# Editing a minibinder against a cyanobacterial DUF1830 protein

Target, a DUF1830 domain-containing protein from Cyanophyceae: MGCNLQFKTGQIVSLECGDACLYAEVIQVVESRQICWARPLMLAVLESGKDAFDRAWEDGTLYDLREGADLLWPLNLFQAAVDVEVISLLTQLQSLDAKKKDAAMASRQLRDFVDRVWEAHPNAFK

Starting binder, 65 residues: NSLAELRLRAMEKLLDIAEKYGSYYPEIKAREVEPGRLRVKAKIFDLETGEVEEVEVEASENEHN

This is the structural model for those sequences.
Amino acid sequence: MGCNLQFKTGQIVSLECGDACLYAEVIQVVESRQICWARPLMLAVLESGKDAFDRAWEDGTLYDLREGADLLWPLNLFQAAVDVEVISLLTQLQSLDAKKKDAAMASRQLRDFVDRVWEAHPNAFK
Amino acid sequence: NSLAELRLRAMEKLLDIAEKYGSYYPEIKAREVEPGRLRVKAKIFDLETGEVEEVEVEASENEHN
């Protein structure tokens, strides 16, 4: 995990935590601090209680995070997103553009995700 | 590239400020004010106290350290 820590600007990265996966675009790697400046694209959240062996983030609820704030997080939390998965999710994100979205709900989901990541990685944010 | 250098300078300034808060994470909005000048606004969440500090840093091509 994290075996490819050399991300480039524009690359899509992901961070899985529990039933959710964050997808973000790398804006800039701050190598001196091992920090990634990441711009969230979307959060995929699977329905609770169904830990089927065939987990696909595209089957979950997708929240559009593109109008929210960027994150300045430890580089080693991220991994390169799988190209096929990204294409599928970006296609779904375009579908969300055709629907009304609740920006307050998306912001709340991101906050909840941030809290979970922080709890799962208590020493990463010192 | 000039934008990448501005981003690095701004992030270093922001991280220097954030280190004063112990455990933290910043939420940032960055925009280029004009060619060669980047402004970054951030909320820094102090995870131990629950306080939120709003800060702003700028980086420009003409800076000298």
């Amino acid at each position: 995990m994290g075996c490819n820590l050399q991300f480039k600007t524009g690359q899509i990265v992901s961070l899985e935590c529990g039933d959710a996966c964050l997808y973000a675009e790398v804006i800039q790697v701050v190598e001196s601090r091992q920090i990634c400046w990441a711009r969230p694209l979307m959060l995929a959240v699977l329905e609770s209680g169904k830990d089927a062996f065939d987990r696909a983030w595209e089957d979950g609820t997708l929240y559009d995070l593109r109008e929210g704030a960027d994150l300045l997080w430890p580089l080693n939390l991220f991994q390169a997103a799988v190209d096929v998965e990204v294409i599928s999710l970006l296609t779904q994100l375009q579908s969300l553009d055709a629907k009304k979205k609740d920006a307050a709900m998306a912001s709340r989901q991101l906050r909840d995700f941030v809290d979970r990541v922080w709890e799962a990685h208590p020493n990463a944010f010192k | 590239n000039s934008l990448a250098e501005l981003r690095l300078r701004a992030m270093e300034k922001l991280l220097d400020i954030a280190e004063k808060y112990g455990s933290y994470y910043p939420e940032i909005k960055a925009r280029e004010v004009e060619p060669g000048r980047l402004r970054v606004k951030a909320k820094i969440f102090d995870l131990e106290t629950g306080e939120v500090e709003e800060v702003e840093v700028e980086a420009s091509e003409n800076e000298h350290n």

The binder's first helix lies against target Gln28, Val30, Arg33 and Trp37. Its first strand runs beside target Asp70 and Leu72, and a loop reaches target Trp118. All structures and changes in binding described here are computed rather than measured.

Each variant is made from the working design, the best so far. Residues belong to the binder unless identified as the target's.

## 1. A4N, I28F and L47V

Relative to the start, A4N, I28F and L47V together are predicted to favor complex formation. In the strand, Phe28 keeps isoleucine's contacts with target Trp37 and Asp70 and adds target Leu71 and Leu72. In the helix, Asn4 meets target Gln28 more fully, while Val47 in the loop loses target Trp118. The added packing may outweigh that loss, though no edit is isolated. This becomes the working design.

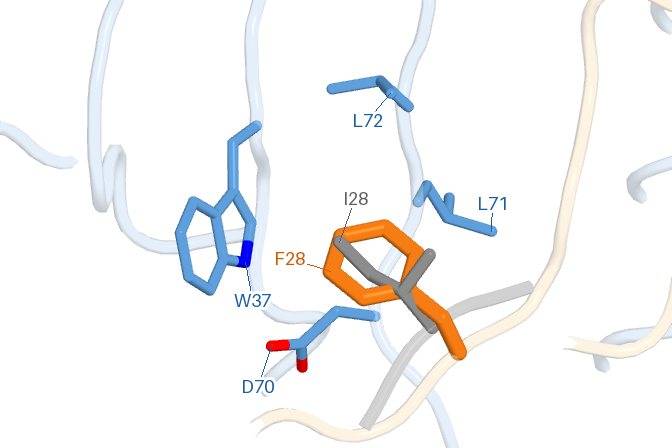
I28F beside target Trp37, Asp70, Leu71 and Leu72, with the old side chain gray, the new one orange and target residues blue. These views use one predicted model apiece and draw its polar contacts as dashes; the text counts only contacts that most of the models share.

## 2. Y25V

The predicted outcome of Y25V is a loss of binding. Tyr25 reaches from the strand to target Trp118 and Phe125, whereas valine touches target Leu72 instead. The smaller side chain probably cannot cover the aromatic patch, and Tyr25 stays.

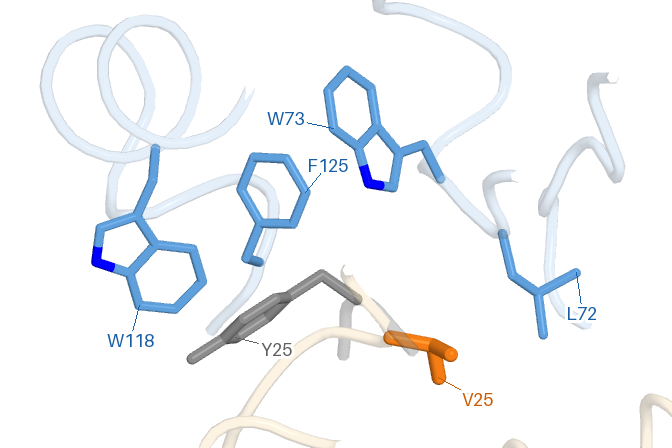
Y25V with target Leu72, Trp73, Trp118 and Phe125.

## 3. N4F, R7L and E27Q

Here N4F, R7L and E27Q are examined, and modelled binding is greatly diminished. Previously, Asn4 touched target Gln28, Arg7 lay against target Ile27, Gln28 and Trp37, and Glu27 formed a salt bridge with target Arg111. The variant cannot be placed reliably on the target, so the cause is unresolved. It is discarded.

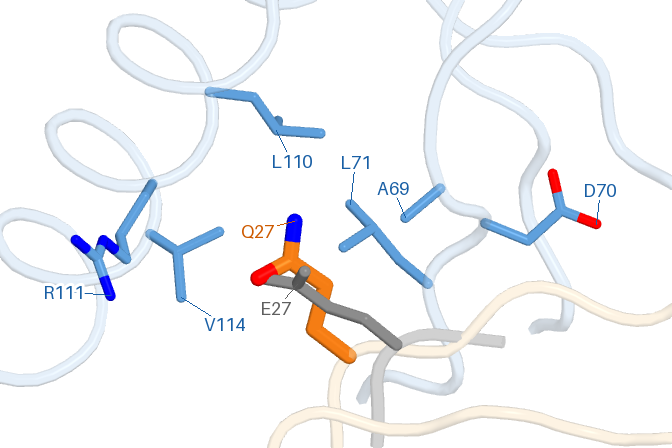
E27Q with target Asp70, Leu71 and Arg111.

## 4. R7Y, E27K and F28L

In predicted binding, the R7Y, E27K and F28L variant is severely impaired. Lys27 would bring a positive charge toward target Arg111, and the other edits alter two side chains resting on target Trp37. Without a dependable model of the complex, these explanations remain conjecture. None of the edits is kept.

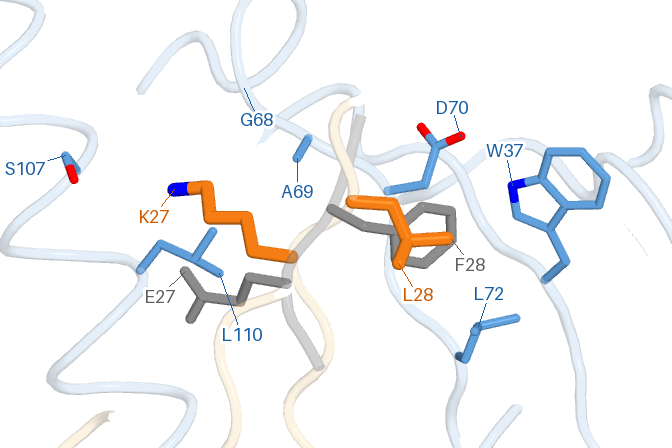
F28L and E27K with target Trp37, Asp70 and Leu72.

## 5. V47L

The V47L variant is predicted to engage the target more strongly than the working design does. Restoring leucine recovers the loop's contact with target Trp118, and Tyr25 gains target Leu72. One extra carbon apparently lets the side chain reach the indole ring. Leu47 is carried forward.

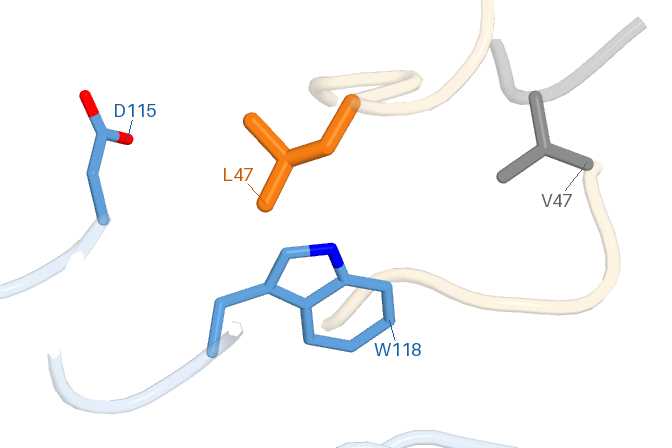
V47L with target Asp115 and Trp118, the old binder superposed on the new pose.

## 6. D16Y

In the model, D16Y seems to leave complex formation about the same. The helix loses a salt bridge to target Arg33, and tyrosine finds no lasting contact. Glu12 and Glu19 also pair with that arginine, which may make a third acid dispensable. The working design keeps Asp16.

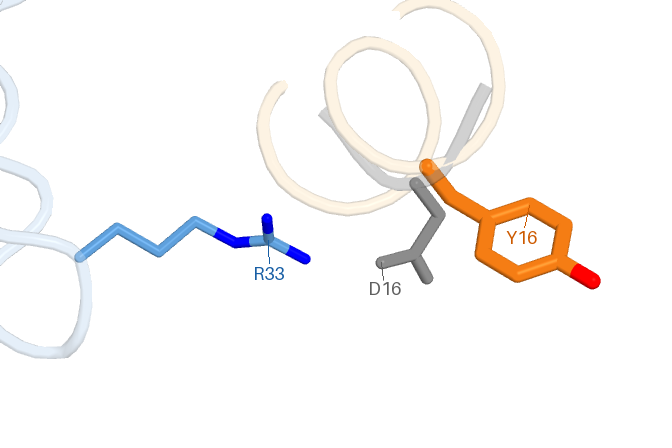
D16Y with target Arg33.

## 7. F28I and V33I

The computed outcome of F28I with V33I is a large loss of binding. Ile28 keeps the backbone hydrogen bond to target Asp70 but gives up target Leu71, and Leu15 loses target Ile35 and Leu72. Binder position 33 makes no consistent target contact before or after, so any effect there is probably indirect. The two effects cannot be separated, and both edits are dropped.

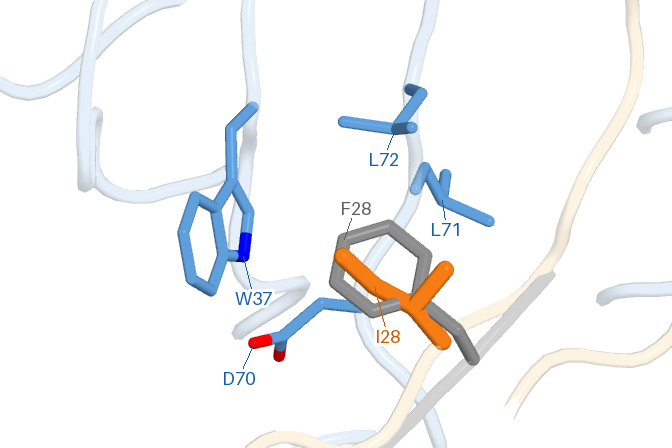
F28I with target Trp37, Asp70, Leu71 and Leu72.

## 8. E27S and F45D

E27S and F45D come next, and they diminish predicted binding. Ser27 loses glutamate's packing against target Leu71 and its salt bridge to target Arg111. On the second strand, Asp45 pairs with that arginine, where phenylalanine had packed, and touches target Trp118. The relocated salt bridge apparently does not repay what is lost, and neither edit is retained.

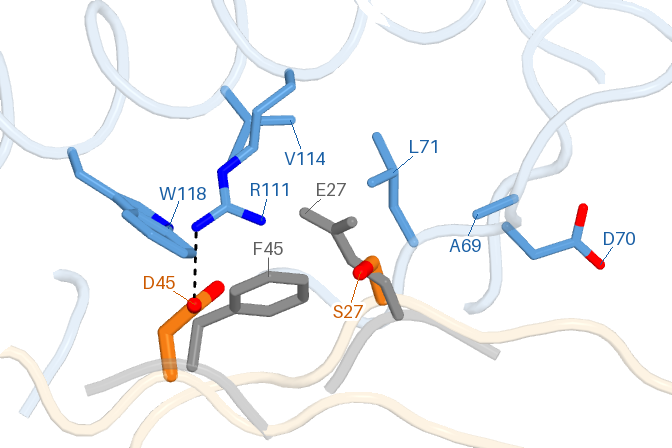
E27S and F45D with target Leu71, Arg111 and Trp118.

## 9. L8F, M11E and K29L

With L8F, M11E and K29L, expected binding is greatly impaired. Met11 had nestled among target Val30, Trp37 and Leu72, a nonpolar setting where a charge would probably be costly. However, Leu8 also touched target Gln28 and Val30, and Lys29 hydrogen-bonded to the backbone of target Glu67. No reliable complex emerges to distinguish these causes, and the variant is set aside.

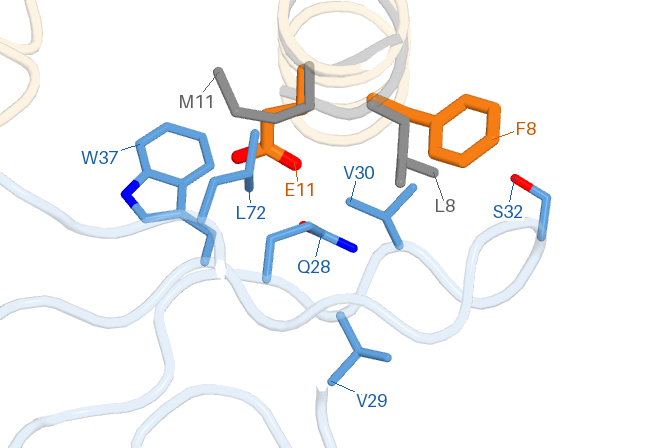
M11E and L8F with target Gln28, Val30, Trp37 and Leu72, the variant superposed on the earlier pose.

## 10. R7M, L8V and S23E

The R7M, L8V and S23E variant is predicted to engage the target far less strongly than the working design. Met7 retains only target Trp37, Val8 retains only target Val30, and Glu12 loses its salt bridge to target Arg33. A new salt bridge from loop residue Glu23 to target Lys126 seems insufficient to offset the thinner helix interface. The working design stands.

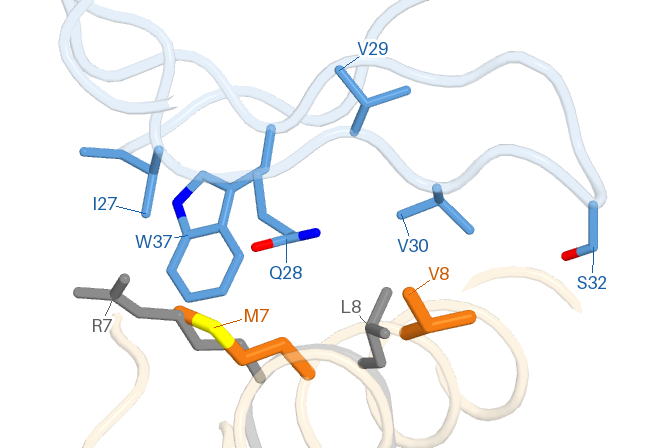
R7M and L8V with target Ile27, Gln28, Val30 and Trp37.

## 11. P26I and K29R

Relative to the working design, P26I and K29R are predicted to favor complex formation. Isoleucine has the backbone NH that proline lacks, and Ile26 gains a backbone hydrogen bond with target Leu72. Tyr24 gains another with target Phe125. Arg29 keeps lysine's contacts with target Glu67 and Gly68 and adds target Ala69. Better strand pairing is a plausible explanation, although neither edit is tested alone. Both are carried forward.

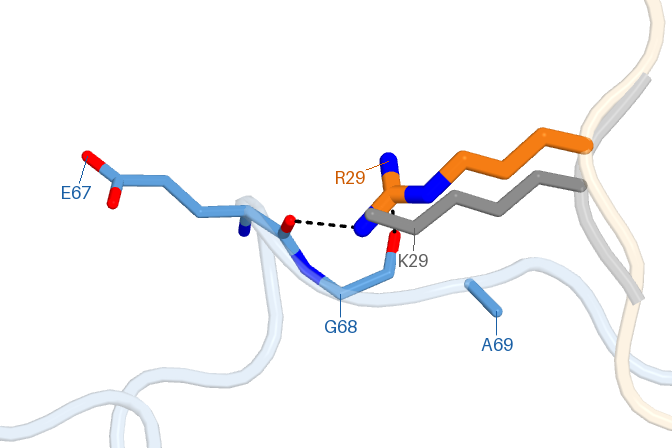
K29R with target Glu67, Gly68 and Ala69.

## 12. N4E, F28I and L47P

The modelled outcome of N4E, F28I and L47P is essentially no change. Ile28 loses target Leu71 and Leu72, and Pro47 loses target Trp118 and Phe125. Gains along the helix may compensate, including a backbone hydrogen bond from Glu4 to target Gln28. The contrast with variant 7 suggests that F28I is not always costly. These edits are not adopted.

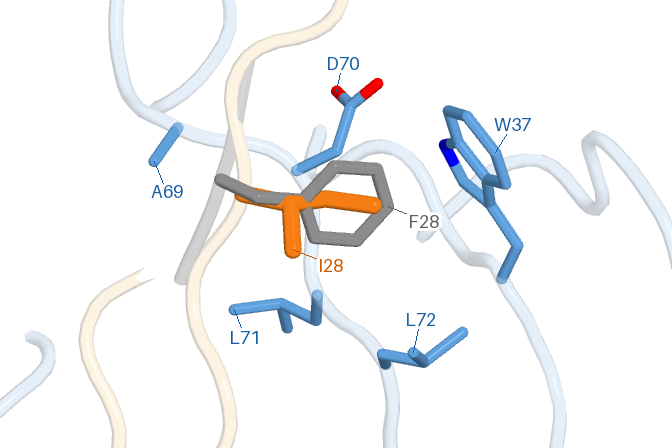
F28I with target Trp37, Asp70, Leu71 and Leu72.

## 13. S23K and F28A

Here S23K and F28A are combined, and computed binding is diminished. Lys23 touches target Trp118 as serine did. Ala28 keeps the backbone bond to target Asp70 but loses target Leu71 and Leu72. Reduced packing or the added charge could be responsible, and neither edit is kept.

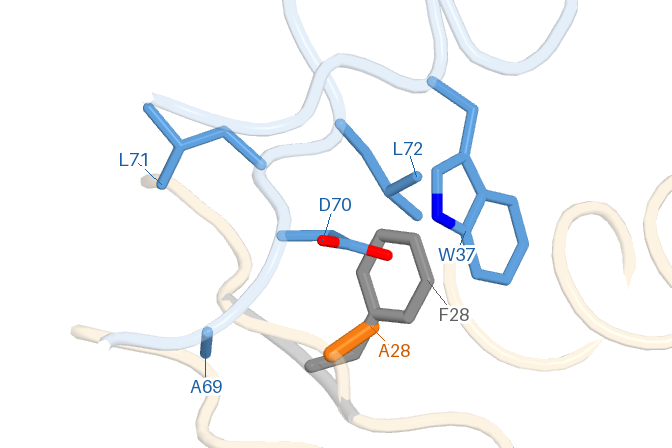
F28A with target Trp37, Asp70, Leu71 and Leu72.

## 14. N4A

In predicted binding, the N4A variant is about unchanged. Asparagine's packing against target Gln28 gives way to a hydrogen bond from the alanine backbone, suggesting that this side chain matters little. Asn4 remains.

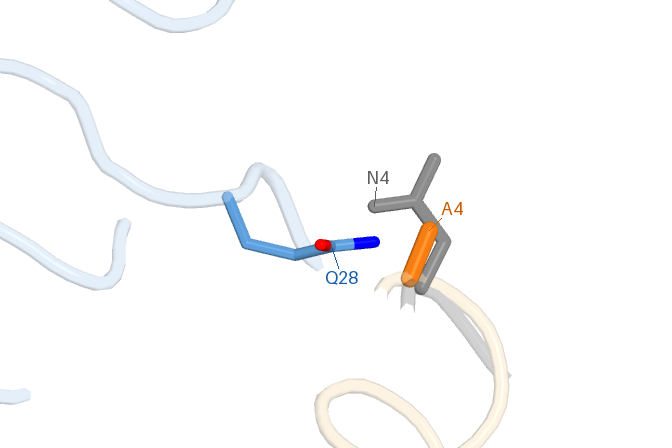
N4A with target Gln28.

## 15. R7I, E19N and F28R

The R7I, E19N and F28R variant is expected to engage the target far less strongly than the working design. It shortens the side chain lying on target Gln28 and Trp37, removes an acid paired with target Arg33, and puts a charge where Phe28 met a largely nonpolar surface. Any of these could contribute, but the bound arrangement is uncertain. The variant is discarded.

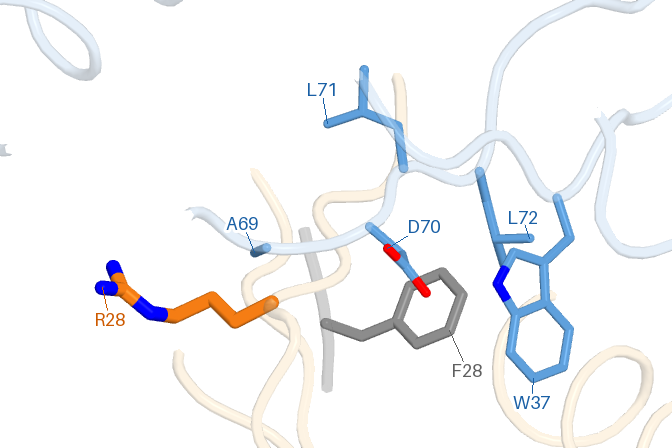
F28R with target Trp37, Asp70 and Leu72, the variant superposed on the earlier pose.

## 16. N4A and F28A

Together, N4A and F28A are predicted to leave complex formation about the same. Ala28 loses target Trp37 and Leu71 but still touches target Leu72 and keeps the backbone bond to target Asp70. Since N4A alone is neutral, the phenyl ring appears dispensable here. This points tentatively to S23K, or its combination with F28A, as the problem in variant 13. The working design is retained.

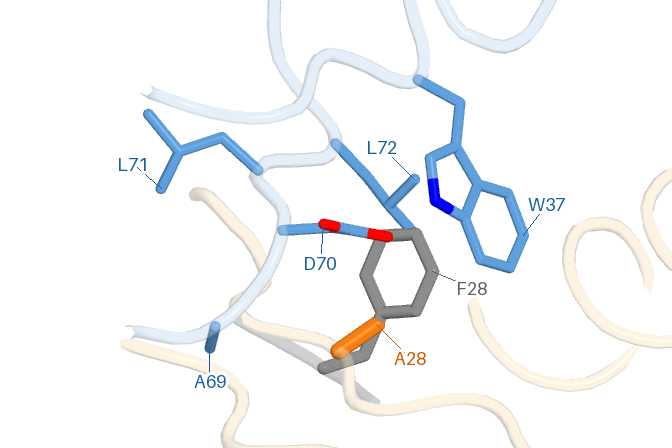
F28A with target Trp37, Asp70, Leu71 and Leu72.

## The resulting design

Variant 11 is the best overall, with far better predicted binding than the start. It carries A4N, P26I, I28F and K29R.

Final sequence: NSLNELRLRAMEKLLDIAEKYGSYYIEFRAREVEPGRLRVKAKIFDLETGEVEEVEVEASENEHN

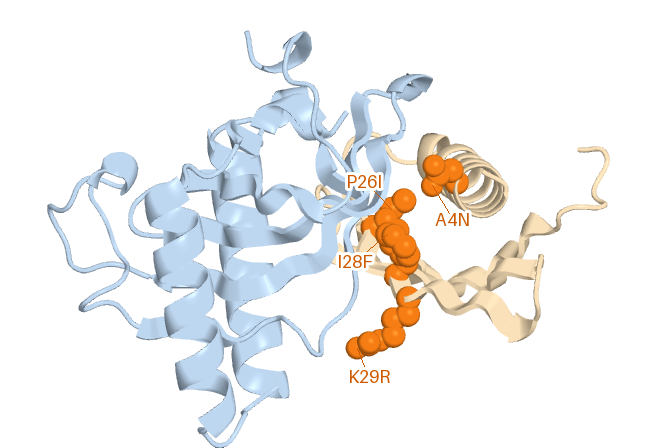
The final complex, with the target pale blue, the binder pale orange and side chains that differ from the start as orange spheres.

## What this target wants

Along the helix, the predictions favor nonpolar Leu8, Met11 and Leu15 over the surface formed by target Val30, Ile35, Trp37 and Leu72. Acids face target Arg33, though Asp16 is replaceable. Arg7 seems worth preserving: every variant replacing it fares far worse, although each carries other edits.

Along the strand, they favor backbone pairing with target Asp70 and Leu72, with Ile26 and Arg29 together preferred to proline and lysine. Position 28 accepts nonpolar side chains of different sizes in some backgrounds. The clearest single-edit evidence supports an aromatic Tyr25 and a leucine at position 47, covering target Trp118 and Phe125.

The predictions argue against shortening either of those two to valine. More tentatively, they disfavor replacing Glu27 or introducing charges at binder positions 11, 23, 28 and 45.